# Mutational analysis of an antibody Fv modelled against UPF0434 protein CMQ85_03870

The starting design is an antibody Fv modelled on UPF0434 protein CMQ85_03870 from a Gammaproteobacteria bacterium. All structures and effects on binding described here come from computation, not experiment.

Target: MNKNLLNMLVCPVTKSKLYYNKVSNELISLPARLAFKIKDDIPVMLESEARQIDHDEYEKFKELFLK

Starting design: VH: QVQLQESGPGLVKPSETLSLTCTVSGGSISRGIYYWGWIRQPPGKGLEWIGSISAGGSTYYNPSLKSRVTISVDTSKNQFSLKMNSMTAADTAVYYCARLETLIDLRVPNRLHVLVAYWGQGTLVTVSS VL: QSALTQPPSVSGAPGQRVAISCTGSSANIAGDALVHWYQQLPRTAPKLLIYGYDSRYSGVPDRFSGSQSGTSASLVITGLQPEDEADYFCQSNGRNSNTLVFGTGTKVTVL

The predicted pose of the binder on its target:
Amino acid sequence: MNKNLLNMLVCPVTKSKLYYNKVSNELISLPARLAFKIKDDIPVMLESEARQIDHDEYEKFKELFLK
Amino acid sequence: QVQLQESGPGLVKPSETLSLTCTVSGGSISRGIYYWGWIRQPPGKGLEWIGSISAGGSTYYNPSLKSRVTISVDTSKNQFSLKMNSMTAADTAVYYCARLETLIDLRVPNRLHVLVAYWGQGTLVTVSS
Amino acid sequence: QSALTQPPSVSGAPGQRVAISCTGSSANIAGDALVHWYQQLPRTAPKLLIYGYDSRYSGVPDRFSGSQSGTSASLVITGLQPEDEADYFCQSNGRNSNTLVFGTGTKVTVL
């Protein structure tokens, strides 16, 4: 996985910064409340295929990535 | 829900220019990172990608059509358009507008994978004298 | 840019398995290009069926599956149903990024 490319990715919905969650192997969009899985080193950045992040998970990600 | 609707004339005379517009609703062309495309299908035949445009105006064209195709975007009207010069009977087809999705490949620098997730209804354009 | 090659038609009885091939070459697509599949029901626009060679798009039944080896791909329909009678197109990127190349199309007939 090319980490420089990973750090350059933005959310396709909001254009916001994405946060890599190593535990789930997902890219997190906090403004969109979406998680995009990474399959075979290709982030599946399709809105319809993204996992919705509920409020509790959102707060945990905020703490993890913004503190 | 993003919806796309083609509009324009259904009949074009040989040698004249086709002009089609796609109106986007349920979403904004300027929001997000998407490409907006035109794809055509002659009756009873396969699909042919014509070209695409980003919200910022970057265009990509099918090399076989590039010399006579122009795609433009008007984000203030939430529309994008196709102009195709020098129409012939071979250009008779259903014309679809579409929202294209891009997937970035983290294994290969600058590799994009492009697919079509949202299609308009299609509009038949007949080229006849 | 040449189209990807598909058989013109395949057929099967209800409940059977059919497979559709999609063949590209280094002349028209990149060696690492992914293949996607679309279903076109009669008189309708195509819809995305399989993306990234084997991922089912949302709402697609699990009887549809895809695979890819190099520039060749396959769509398999198991448990064939009458409503699967449609045209199927593969699609990939051309040798240049941001270009699209469609397959020639395959008509699936349910006997």

Binder residues carry H: or L: for the heavy or light chain and are numbered sequentially along each; target residues have no prefix. CDR-H1 lies against the target loop from Val10 to Lys15. CDR-H3 covers Asp40 to Leu46 and reaches the N-terminal residues, while CDR-L2 and the neighbouring framework meet Lys39, Ser48 and Glu49. Each design is built on, and compared with, the best so far, called the baseline.

## Tyrosine in place of L:Asn98

Taken alone, this variant is predicted to bind about as tightly as the baseline. Neither residue makes steady contact with the target from this CDR-L3 position, so the ring apparently adds nothing.

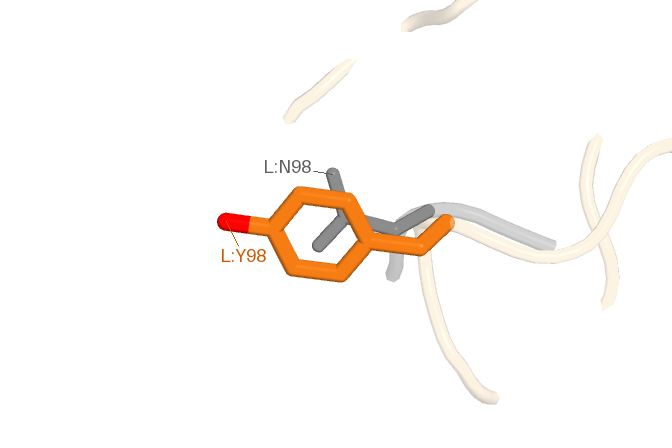
Tyrosine in place of L:Asn98, with no target residue near enough to draw; close-ups show the old side chain in gray, the new in orange and target residues in blue. Each close-up shows one of several predicted models, with close polar atoms joined by dashes; only those that persist from model to model count as bonds in the text.

## Isoleucine in place of H:Tyr34 and alanine in place of L:Tyr51

The predicted outcome for this pair is a large loss. In the baseline, H:Tyr34 of CDR-H1 hydrogen-bonds to the Pro12 backbone, and the framework residue L:Tyr51 rests on Val44, Leu46 and Glu49, hydrogen-bonding to the last. Without both tyrosines the binder cannot be placed reliably, and this design cannot apportion the blame.

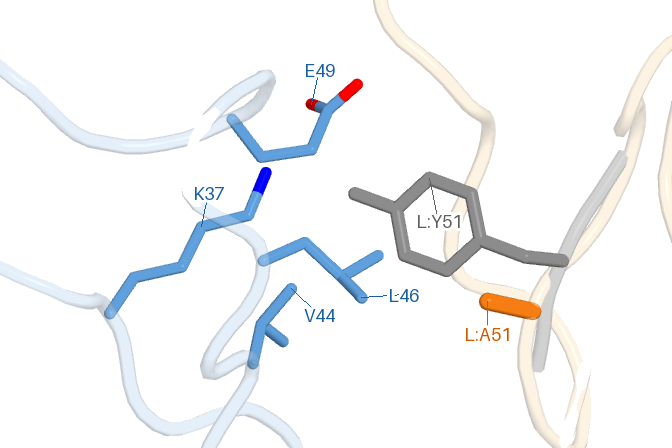
Alanine in place of L:Tyr51, with target Lys37, Val44, Leu46 and Glu49.

## Isoleucine in place of H:Val114

This mutation is likely a wash. Both residues stay clear of the target at this point in CDR-H3, leaving the extra carbon nothing to bury against it.

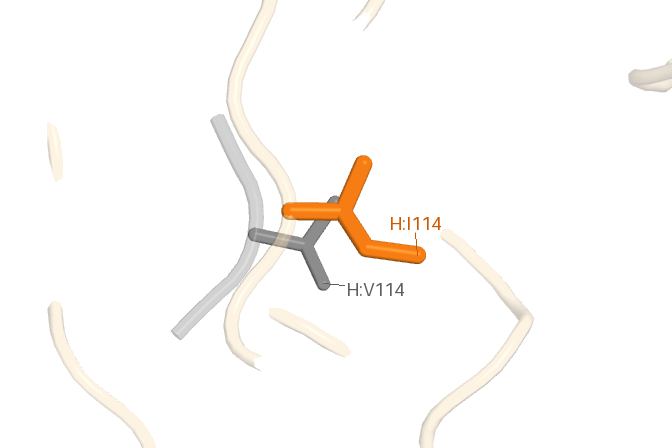
Isoleucine in place of H:Val114, with no target residue within drawing range.

## Proline in place of H:Asp105 and histidine in place of L:Tyr57

Against the baseline, these mutations are predicted to leave binding about unchanged. Proline in CDR-H3 lies against Ile42 as aspartate did. Histidine in CDR-L2 only grazes Ser48 and Glu49, where tyrosine packed on both and hydrogen-bonded to Ser48, and H:Arg107 loses hold of Asp40 and Asp41. These contacts may be dispensable, or the two mutations may offset each other.

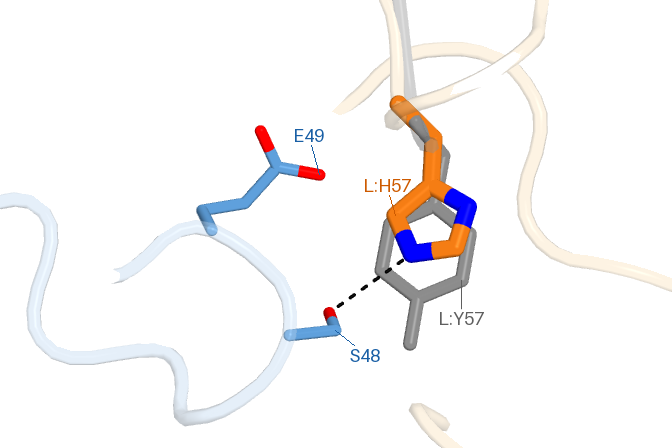
Histidine in place of L:Tyr57, with target Ser48 and Glu49.

## Serine in place of H:Arg31 and isoleucine in place of H:Leu112

If tested, this design is expected to come out ahead, and it becomes the baseline. Serine in CDR-H1 merely brushes Val13 and Lys15, as arginine did, and position H:112 in CDR-H3 has no steady target contact either way. H:Arg107 even loses its hydrogen bond to the Asp40 backbone, so the contacts do not explain the gain. Removing a positive charge near Lys15 might help, but neither mutation is tested alone.

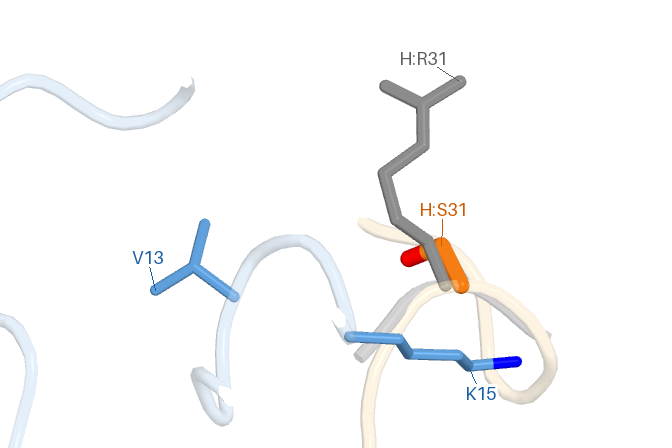
Serine in place of H:Arg31, with target Val13 and Lys15.

## Asparagine in place of H:Tyr34

Following this mutation, the binder is expected to bind less tightly. Asparagine is polar but apparently too short to replace the tyrosine's hydrogen bond to Pro12. Its neighbour H:Ile33 also loses a backbone bond to Pro12 and contact with Lys15, suggesting that the tyrosine helps seat CDR-H1.

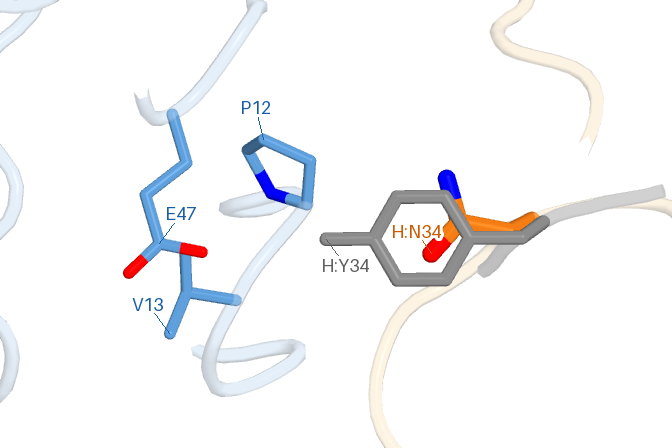
Asparagine in place of H:Tyr34, with target Pro12, Val13 and Glu47.

## Glycine in place of L:Tyr51

On its own, this variant is predicted to bind far less tightly than the baseline. Glycine offers neither a ring for Val44 and Leu46 nor a hydroxyl for Glu49, and no dependable pose emerges. Removing this one side chain seems enough to unsettle the complex.

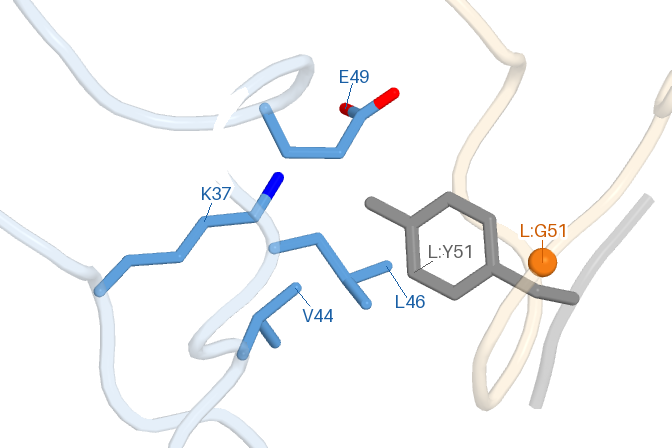
Glycine in place of L:Tyr51, with target Lys37, Val44, Leu46 and Glu49.

## Glutamate in place of H:Asp105

Relative to the baseline, the computed outcome is a loss. Glutamate keeps the charge and the contact with Ile42, but L:Leu34 leaves Ile42 and H:Arg107 trades packing on Asp41 for a bond to the Asp40 backbone. H:Asn110 newly meets Leu5. The longer side chain may disturb its neighbours, though these mixed changes give no clear cause.

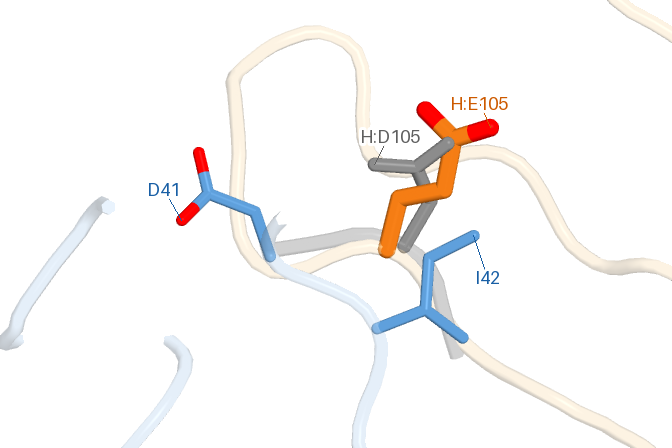
Glutamate in place of H:Asp105, with target Asp41 and Ile42.

## Phenylalanine in place of H:Leu106

This mutation is likely a setback for predicted binding. The CDR-H3 leucine nestles among Met1, Leu5, Leu6, Asp41 and Pro43, with backbone hydrogen bonds to Asn2 and Asp41. Phenylalanine exchanges Leu6 for Leu9 and loses the Asn2 bond. A flat ring probably fits this largely nonpolar site less well than a branched chain.

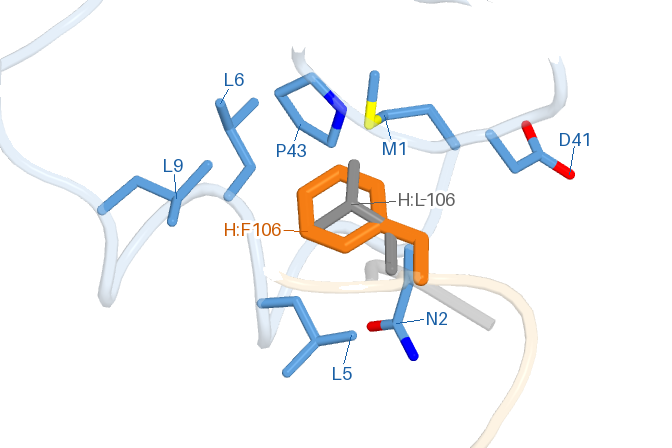
Phenylalanine in place of H:Leu106, with target Met1, Asn2, Leu5, Leu6, Leu9, Asp41 and Pro43.

## Alanine in place of H:Gly32

This mutation is predicted to leave a poorer binder than the baseline. Glycine only skims Pro12, Val13 and Lys15, yet with alanine both H:Ser30 and H:Ile33 lose their backbone hydrogen bonds, to Lys15 and Pro12 respectively. CDR-H1 may need the close approach or backbone angles that glycine allows.

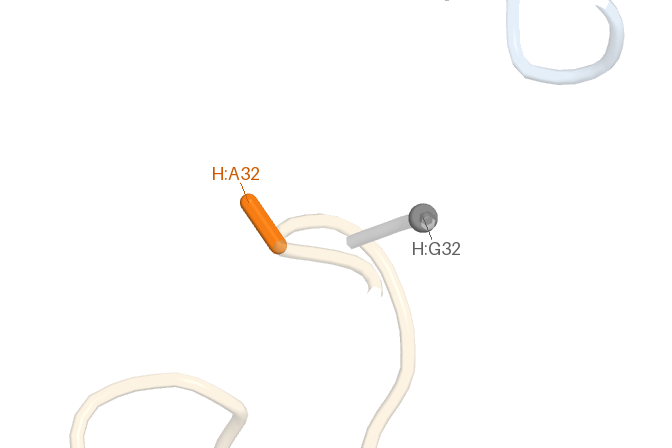
Alanine in place of H:Gly32, with the old binder laid onto the new pose and no target residue near enough to draw.

## Tryptophan in place of L:Tyr51

If tested, this design is expected to fall behind the baseline. Tryptophan still covers Val44 and Leu46 but neither packs on nor bonds to Glu49, and H:Leu103 shifts from Val44 to Met45. Since the predicted loss is smaller than with glycine, a ring seems to do part of the job and the tyrosine hydroxyl may complete it.

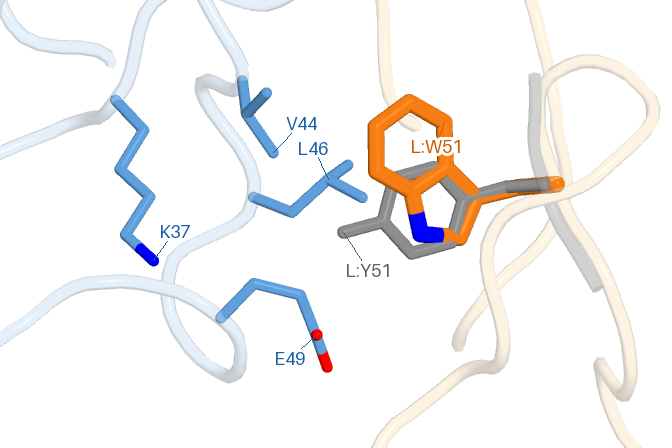
Tryptophan in place of L:Tyr51, with target Lys37, Val44, Leu46 and Glu49.

## Methionine in place of H:Ile33

With this mutation, the binder is expected to bind about as tightly as the baseline. Methionine keeps the backbone bond to Pro12 and the packing on Pro12 and Lys15, and also reaches Val10. More nonpolar contact here apparently brings little.

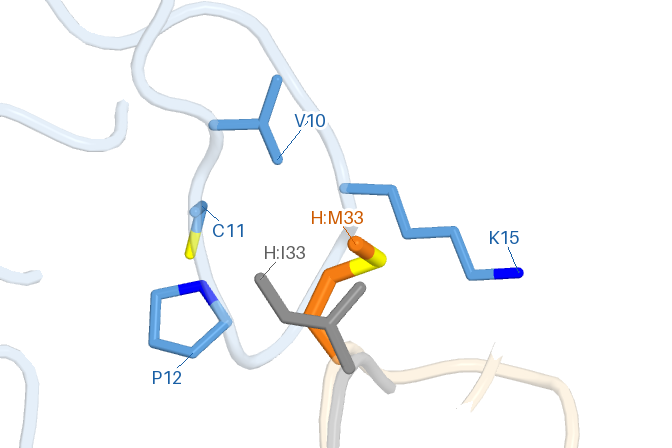
Methionine in place of H:Ile33, with target Val10, Cys11, Pro12 and Lys15.

## Tyrosine in place of H:Thr102

Taken alone, this variant is predicted to bind more tightly, and it becomes the baseline. Threonine had no steady target contact, whereas tyrosine packs on Pro12 and Met45 and forms a backbone-to-backbone hydrogen bond with Met45.

Elsewhere in CDR-H3, H:Arg99 gains a salt bridge to Glu47, and H:Glu101 bonds to that residue's backbone despite nearing its like charge. The ring plausibly draws the loop into a closer fit, outweighing lost contacts with Asn2, Ile42 and Leu46.

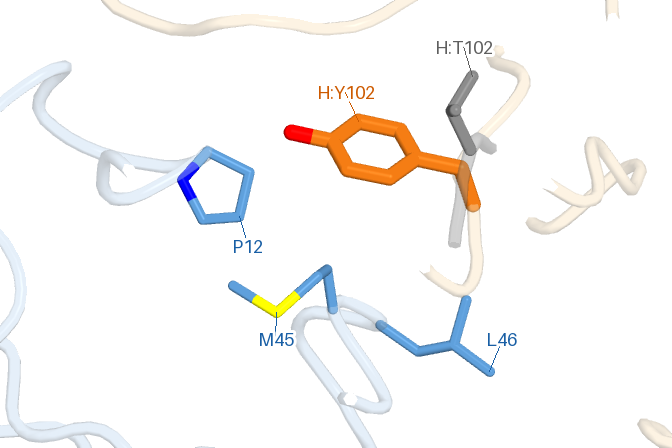
Tyrosine in place of H:Thr102, with target Pro12, Met45 and Leu46.

## Valine in place of H:Tyr34

Compared with the baseline, the computed outcome is a large loss. H:Tyr34 now packs on Pro12 and hydrogen-bonds to Glu47, while valine holds neither. The backbone bond from H:Ile33 to Pro12 disappears, as does the bond from H:Glu101 to Glu47. A short nonpolar residue, like a short polar one, seems unable to span this gap.

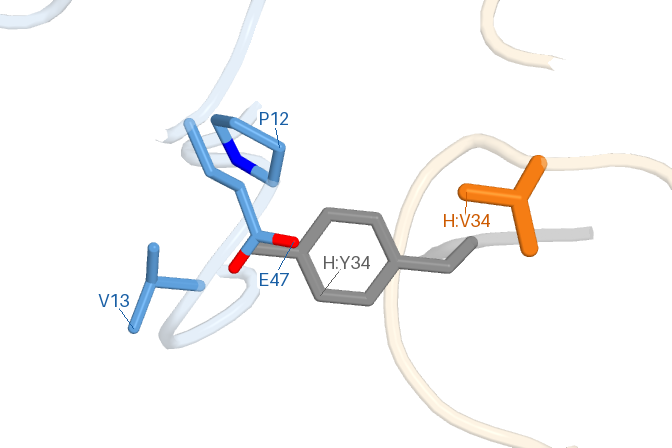
Valine in place of H:Tyr34, with target Pro12, Val13 and Glu47.

## Aspartate in place of H:Tyr34 and methionine in place of H:Ile104

This pair is likely a large setback. Aspartate makes no steady contact and might be repelled by Glu47. H:Ile104 of CDR-H3 packed on Leu9, Pro43 and Met45, with a backbone bond to Pro43; methionine touches only Leu5 and Leu9. CDR-H1 loses backbone bonds and the H:Arg99 salt bridge breaks. Earlier designs make the missing tyrosine a suspect, but methionine's share is unknown.

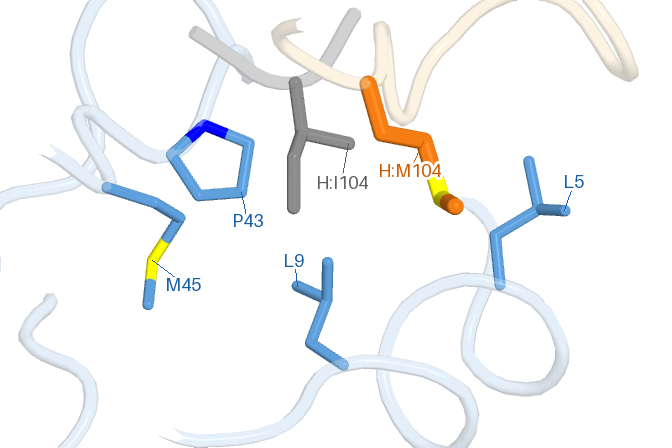
Methionine in place of H:Ile104, with target Leu5, Leu9, Pro43 and Met45.

## Threonine in place of H:Ile33

This mutation is predicted to make a better binder and is carried forward. Threonine gives up packing on Val10, Pro12 and Lys15 but keeps the backbone bond to Pro12. H:Tyr34 now packs on Glu47 and bonds to the backbones of Met45 and Glu47. As methionine's extra contact brought no gain, side-chain packing at H:33 may matter less than letting the adjacent tyrosine settle.

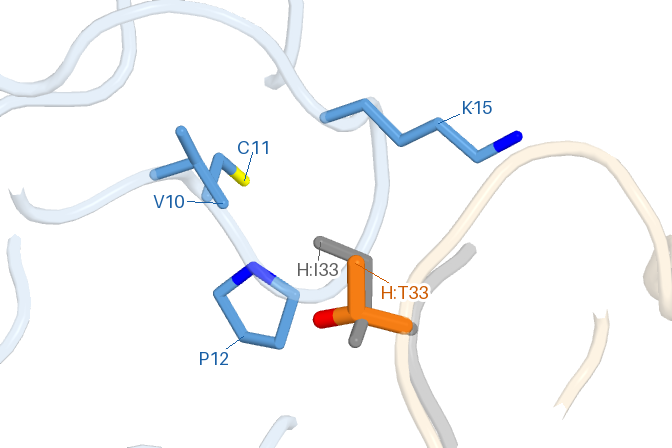
Threonine in place of H:Ile33, with target Val10, Cys11, Pro12 and Lys15.

## The final design and what the target favors

The best design combines H:Ser31, H:Thr33, H:Tyr102 and H:Ile112. Its interface is confidently modelled, and it is predicted to bind far better than the starting design.

Final design: VH: QVQLQESGPGLVKPSETLSLTCTVSGGSISSGTYYWGWIRQPPGKGLEWIGSISAGGSTYYNPSLKSRVTISVDTSKNQFSLKMNSMTAADTAVYYCARLEYLIDLRVPNRIHVLVAYWGQGTLVTVSS VL: QSALTQPPSVSGAPGQRVAISCTGSSANIAGDALVHWYQQLPRTAPKLLIYGYDSRYSGVPDRFSGSQSGTSASLVITGLQPEDEADYFCQSNGRNSNTLVFGTGTKVTVL

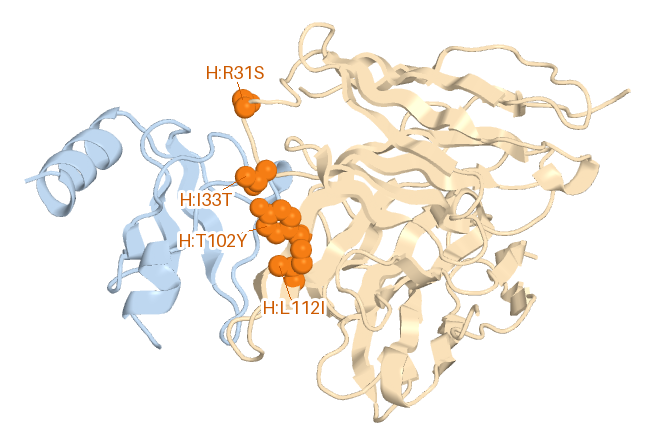
The final complex, with the target in pale blue, the binder in pale orange and side chains that differ from the start as orange spheres.

The predictions favor tyrosine at three positions: H:34 between Pro12 and Glu47, H:102 against Met45, and L:51 across Val44 and Leu46, where it also bonds to Lys37 and Glu49. CDR-H1 does best with glycine at H:32 and threonine at H:33, preserving backbone bonds to Pro12 and Lys15.

Branched nonpolar residues at H:103, H:104 and H:106 cover the target's hydrophobic surface, although only H:106 is probed alone. Salt bridges from H:Arg99 to Glu47 and L:Asp54 to Lys39 complete the modelled interface but are not tested directly.

The predictions argue against short side chains at H:34 or L:51, and against enlarging H:Gly32 to alanine, H:Asp105 to glutamate, H:Leu106 to phenylalanine or L:Tyr51 to tryptophan.